# Tuning a nanobody against a DUF3617 protein

An aspartate sets a negative charge right beside a hydrophobic methionine on a loop of our target, the DUF3617 domain-containing protein from Halomonas chromatireducens.

Target sequence: MPFRSLLAATVLMLPLTAVAESPNIVPGQWQFTSTTSVEGDMPIPDQTESHQECIVQGDLDDADFQFLEVEEGCELLEHNVSADGVDYKMVCHADGGQADIDGRMDFLGERVEGSVNIQTDSPMGEMTMNTTIEGERLGDC

Starting nanobody: EVQLVESGGGVVQPGGSLRLSCVASRIRYVIFFMAWYRQTPGNQRDWLATISSVGVTSYADSVKGRFTVSRDNAKNTVYLQMNSLRPEDTALYYCRDLVFQYWGQGTLVTVSS

Predicted structure:
Amino acid sequence: MPFRSLLAATVLMLPLTAVAESPNIVPGQWQFTSTTSVEGDMPIPDQTESHQECIVQGDLDDADFQFLEVEEGCELLEHNVSADGVDYKMVCHADGGQADIDGRMDFLGERVEGSVNIQTDSPMGEMTMNTTIEGERLGDC
Amino acid sequence: EVQLVESGGGVVQPGGSLRLSCVASRIRYVIFFMAWYRQTPGNQRDWLATISSVGVTSYADSVKGRFTVSRDNAKNTVYLQMNSLRPEDTALYYCRDLVFQYWGQGTLVTVSS
């Protein structure tokens, strides 16, 4: 907390507001539901999972963009982050294969909606995976 | 070349537990969606469990409540904790990367008295 306020104070000649890009997510008890479909040579059943978690403001301040770090073998092609959401496009390479990844997450205050699409073409075969994500705030922790 | 290496298999008595590991080589490579399968002689590989990059899990009915999948992304490793093992759990266990569709070589689990 103390770092950005100090920076604003040291740049008095500029009309700066230190706007932290806090996600539009209300802390509380949340329920998340995701549904994944995988199409490939050995398909699995569609996967629907739900879980609840307590989201505190510290979680939003510290860790909400960590999946945006790009591992070796991947290249971030597009990346837009704001209080209202995240969207990205990424390509990953492995041994002559390529995975194209398209992700989006909308922060809607007490709701979250998102999707991830992965399309792979490799010597091991083709795969298409679609995940939809819905989150809903249930109340206070 | 990307390789998935299972370990942790062995011989255990009924009611026992084992923890399998699946380590991806080439740590520059992100594992987004991983699954565990098992195979008995003469049969196709059966799906057991899946874990997403964000830790969302699902299980086949035959193992739900007894098996738990987890992951450690920093180590490029996925785990299968198997509890309350039964003789019918005897099989060759495989991990699979569902994104690039690589298979591991398998690790043998034998549950016998």

All structures here come from modelling, and each effect on binding is predicted from them, not measured. Every round mutates the parent, meaning the best design so far. Numbering is sequential along each chain.

## Round 1: F100->L

The binder's F100, in CDR3, rests against target C92, A94, Q98 and A99. With leucine there, computed binding goes down.

L100 only grazes target A94, the pose shifts, and binder Y29 and Q101 lose contacts, though Q101 gains a hydrogen bond to target S122. Leucine probably cannot match the shape of the phenyl ring.

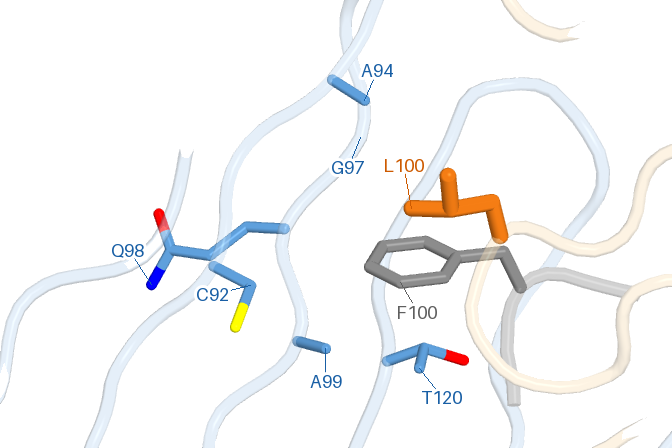
F100->L, with the old side chain gray, the new one orange and target residues, including C92, A94 and A99, blue. Dashes in these pictures mark polar contacts in a single prediction; a bond that most other predictions lack is treated as absent in the text.

## Round 2: V30->P

In CDR1, proline replaces a valine that touches target E71. Computed binding goes up, and P30 joins the parent.

Proline keeps that contact and reaches target C74, while binder R28 gains a backbone hydrogen bond to target G73. The rigid ring may hold CDR1 in a shape that suits this target loop.

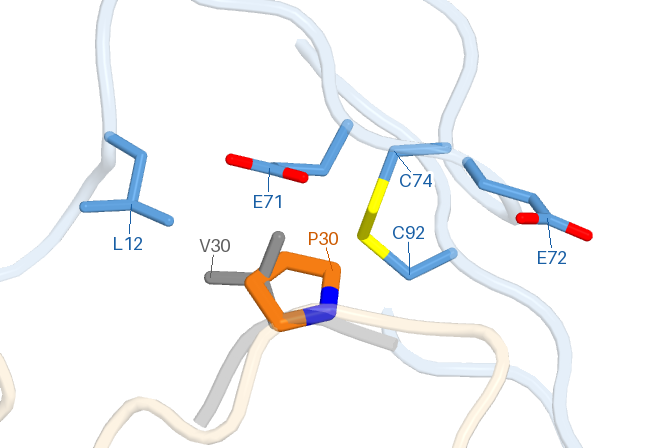
V30->P beside target E71, E72 and C74.

## Round 3: S58->N

S58 in CDR2 hydrogen-bonds to target Q47. Asparagine sends computed binding up and is carried forward.

N58 lies against Q47 and bonds to the backbone of target T48, while binder T50 takes over hydrogen bonding to Q47. The short amide seems to have the right reach for this strand.

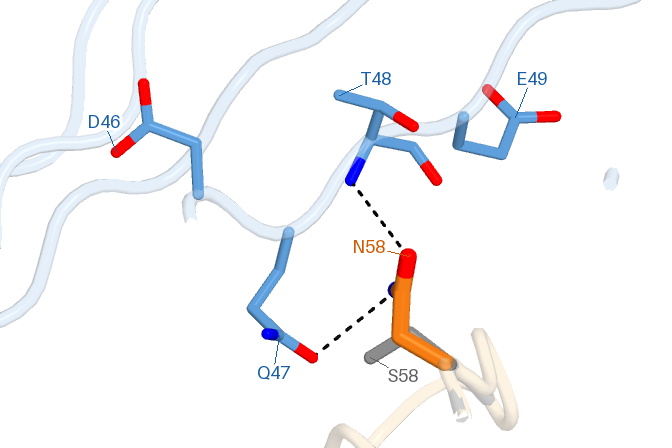
S58->N with target Q47, T48 and E49.

## Round 4: Y102->R

Y102 in CDR3 touches target M124 and hydrogen-bonds to the backbone of target A94. When it becomes arginine, computed binding drops sharply.

No reliable pose emerges, so there are no new contacts to read. A flexible, charged chain may be a poor substitute for a ring that combines packing with a well-placed hydroxyl.

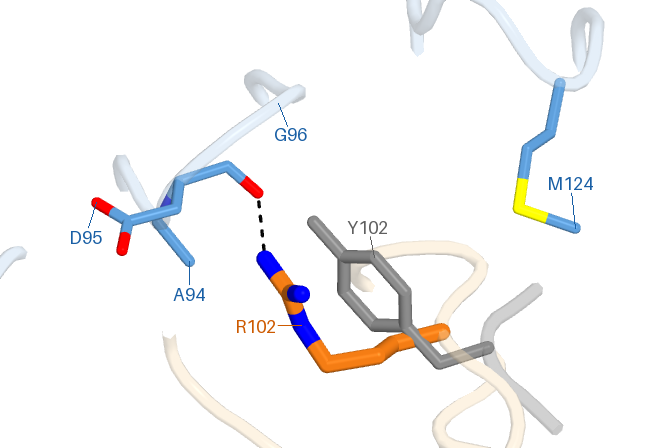
Y102->R near target A94, D95 and M124.

## Round 5: N58->Y

Tyrosine replaces the binder's N58, which contacts target Q47 and the T48 backbone. Computed binding falls.

Y58 leans on target Q47 and E49, but the bond to T48 disappears, as does the one from binder T50 to Q47. Extra bulk apparently does not repay the lost hydrogen bonds.

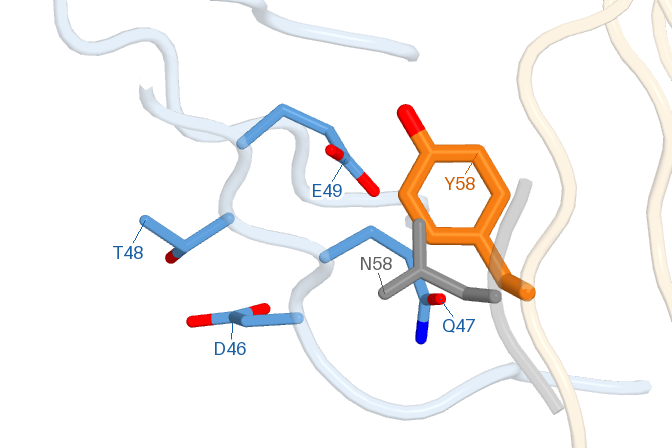
N58->Y alongside target Q47, T48 and E49.

## Round 6: N58->K

The parent's N58, still against target Q47 and bonded to T48, now becomes lysine. Computed binding goes far down.

The complex cannot be modelled with confidence. Although target D46 and E49 are acidic, hydrogen-bond geometry may matter more here than an opposite charge.

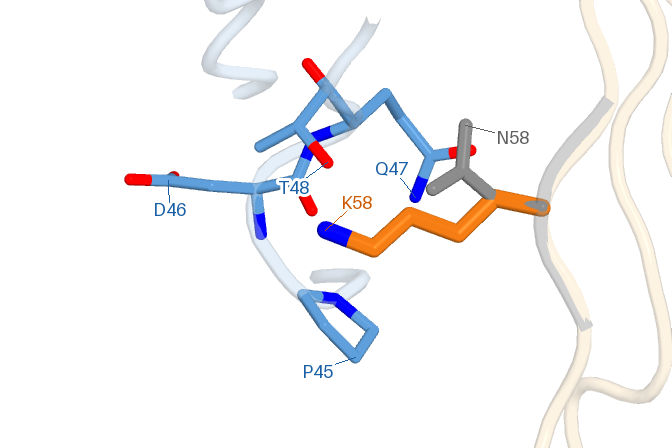
N58->K laid onto the parent's pose, with target D46, Q47 and T48.

## Round 7: Y29->H

Y29 in CDR1 sits against target A94. Histidine in its place brings a large fall in computed binding.

H29 still touches A94, so the local contact does not explain the result. Elsewhere, binder V2 loses its bond to target D95, and binder R45 and V54 leave target M42 and M1, suggesting a wider disturbance.

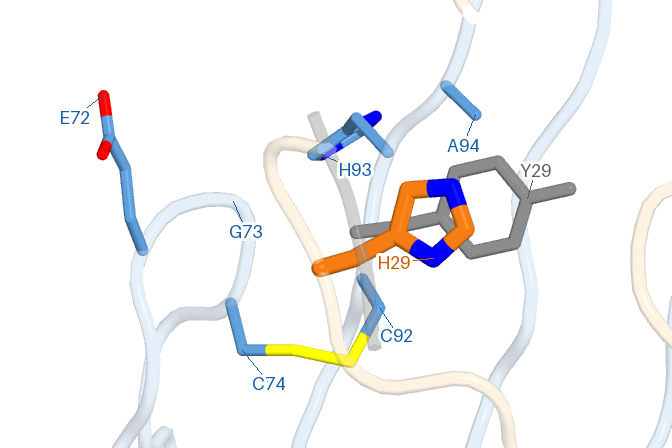
Y29->H among target E72, G73 and A94.

## Round 8: Q101->S

Q101 in CDR3 lies against target M127. Shortening it to serine lowers computed binding.

S101 only brushes target M124 and M127, and binder R28 loses its bond to target G73. Glutamine's length probably provides packing that serine cannot.

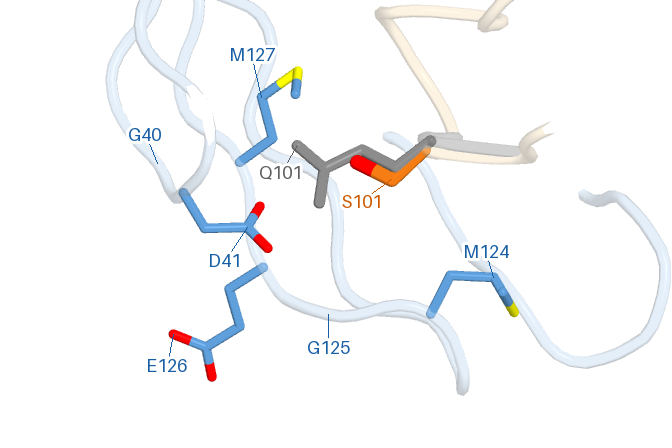
Q101->S with target D41, M124 and M127.

## Round 9: V99->L

V99 in CDR3 touches target M127, and its backbone bonds to target T120. On changing it to leucine, computed binding goes down steeply.

L99 keeps the bond but packs against target A99 and T120. The pose shifts, and CDR1 loses contacts with target G73 and C92. The longer side chain likely needs more room than this spot offers.

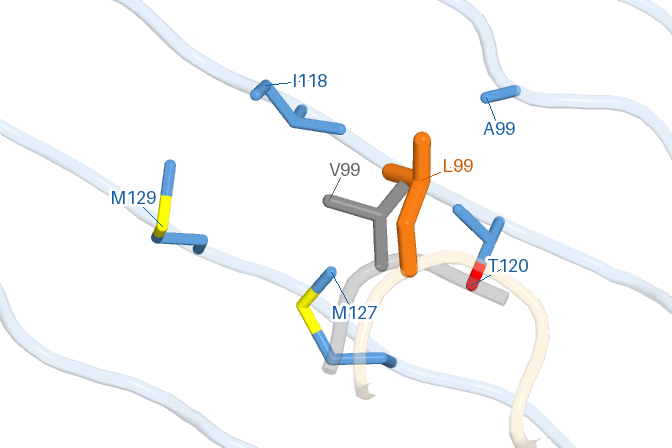
V99->L amid target A99, T120 and M127.

## Round 10: F32->L

F32 in CDR1 contacts target A9, T10, C92 and I101. Leucine leaves computed binding about level, and the parent keeps F32.

L32 touches target V11 and C92. Binder R28 trades its bond to target G73 for a salt bridge with E72, one of several gains and losses that may cancel.

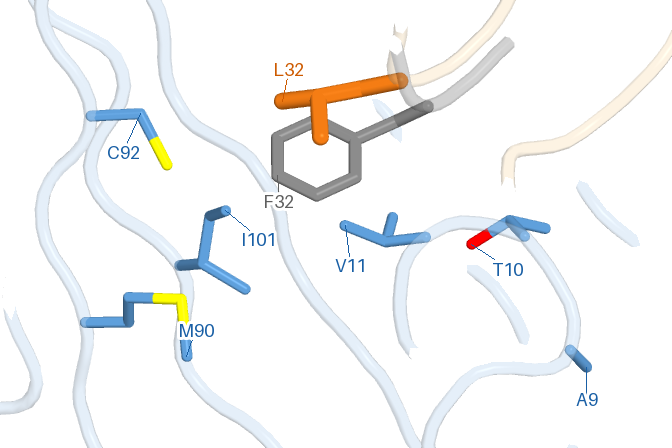
F32->L near target A9, V11, C92 and I101.

## Round 11: P30->T

The binder's P30, now nestled against target E71, C74 and C92, becomes threonine. Computed binding declines.

T30 makes only glancing contact with E71. Threonine is branched like the original valine, and both trail proline, which suggests that the ring's shape or stiffness matters.

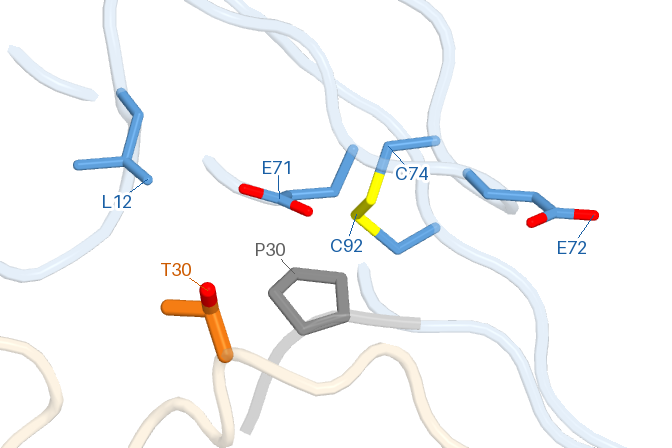
P30->T beside target E71, C74 and C92.

## Round 12: F100->G

Glycine removes the side chain of binder F100, which spans target C92, A94, G97, Q98, A99 and T120. Computed binding plunges.

The variant has no dependable pose. Glycine presumably leaves this patch unfilled and also loosens CDR3.

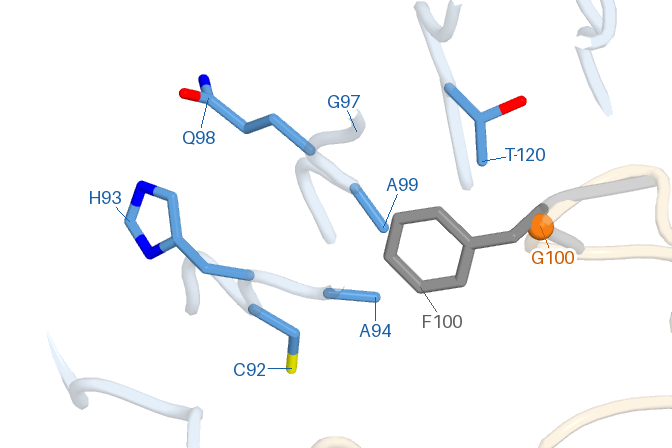
F100->G with target C92, A94, A99 and T120.

## Round 13: Y102->L

Leucine replaces binder Y102, the partner of target M124 and the A94 backbone. This takes computed binding down.

L102 scarcely reaches M124 and has no hydroxyl to offer A94. It costs less than arginine, perhaps because this spot tolerates a nonpolar group better than a charge.

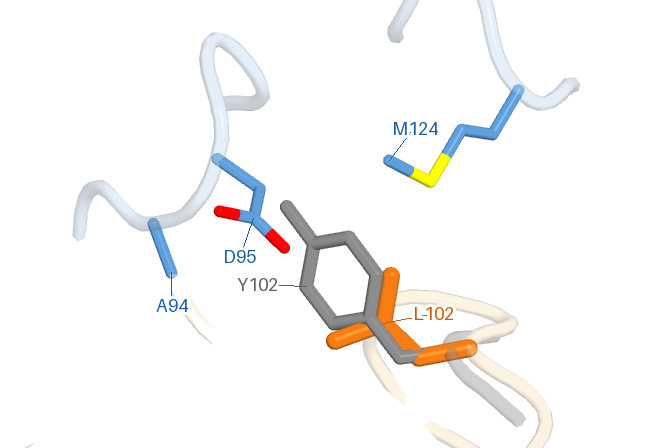
Y102->L next to target A94, D95 and M124.

## Round 14: L98->S

L98 in CDR3 is only in light contact with target I44, M127 and M129. With serine, computed binding falls a long way.

No trustworthy pose results, and the faint original contacts do not explain so large a loss. Leucine may support the CDR3 conformation or shield these hydrophobic neighbours from water.

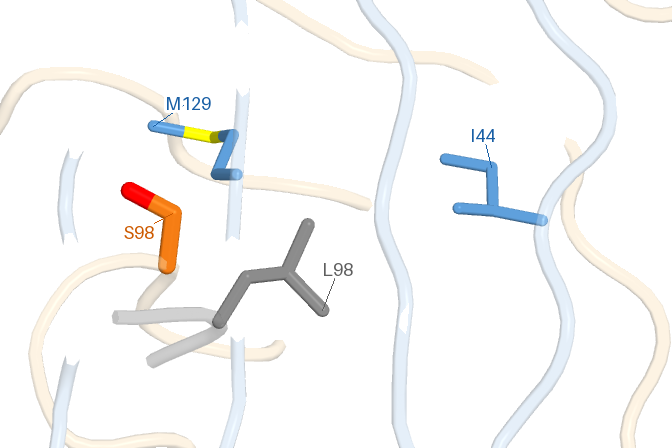
L98->S near target I44 and M129.

## Round 15: R96->E

R96 in CDR3 forms a salt bridge with target D41, and glutamate reverses its charge. Computed binding rises, so E96 enters the parent.

E96 sits close to D41, a like-charge pairing that cannot itself explain the gain. However, binder Q101 now packs against D41 and bonds to its backbone, and framework Y37 reaches target I44. Removing the bulky arginine may let this target loop settle against the binder.

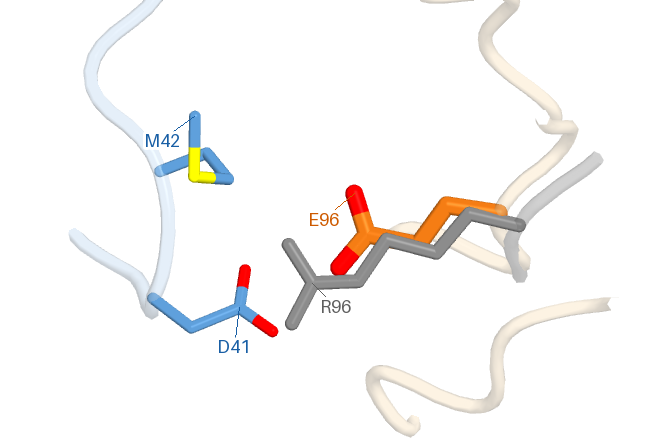
R96->E with target D41 and M42.

## Round 16: F100->Y

Tyrosine adds a hydroxyl to binder F100, which contacts target A94, G97, Q98, A99 and T120. Computed binding goes down heavily.

The modelling yields no convincing pose. Taken with leucine and glycine, this suggests a snug site that needs filling but has no room or partner for a hydroxyl.

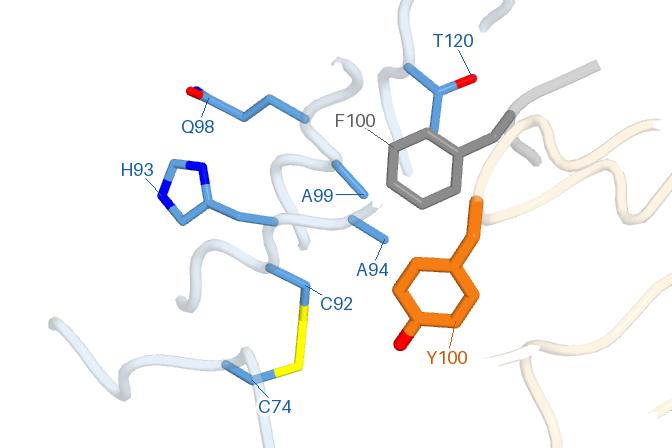
F100->Y among target C92, A94, A99 and T120.

## What this target wants

The best design carries V30->P, S58->N and R96->E, and its computed binding is far above that of the start, with a confidently modelled interface.

Final nanobody: EVQLVESGGGVVQPGGSLRLSCVASRIRYPIFFMAWYRQTPGNQRDWLATISSVGVTNYADSVKGRFTVSRDNAKNTVYLQMNSLRPEDTALYYCEDLVFQYWGQGTLVTVSS

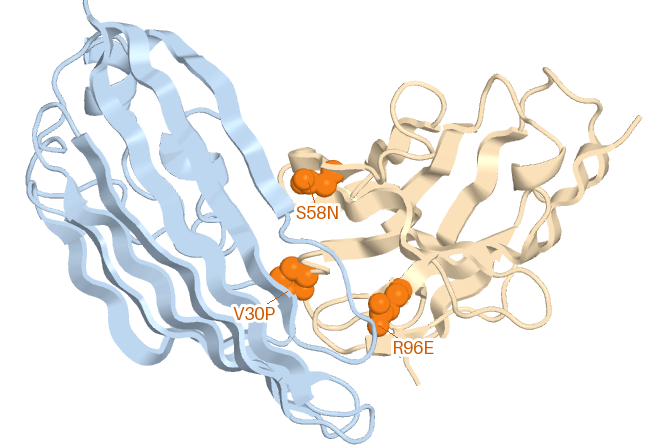
The whole final complex, target pale blue and binder pale orange, with the side chains of binder P30, N58 and E96 as orange spheres.

The predictions favor a closely fitted CDR3: leucine at 98 near target I44, compact valine at 99 against I118 and M127, and phenylalanine at 100 over A94 and A99. They also prefer glutamine's reach at 101 and tyrosine's ring and hydroxyl at 102. At binder position 96, glutamate outperforms arginine despite target D41, so a modelled salt bridge is worth questioning.

In CDR1, the predictions favor tyrosine at 29 and proline at 30, while 32 accepts phenylalanine or leucine. In CDR2, they favor a short, neutral amide at 58 that can bond to the target's T48 backbone.

The changes they discourage are long, positive side chains at binder positions 58 and 102, extra bulk at 99, a hydroxyl on the ring at 100, and smaller side chains at 29, 98, 100, 101 or 102.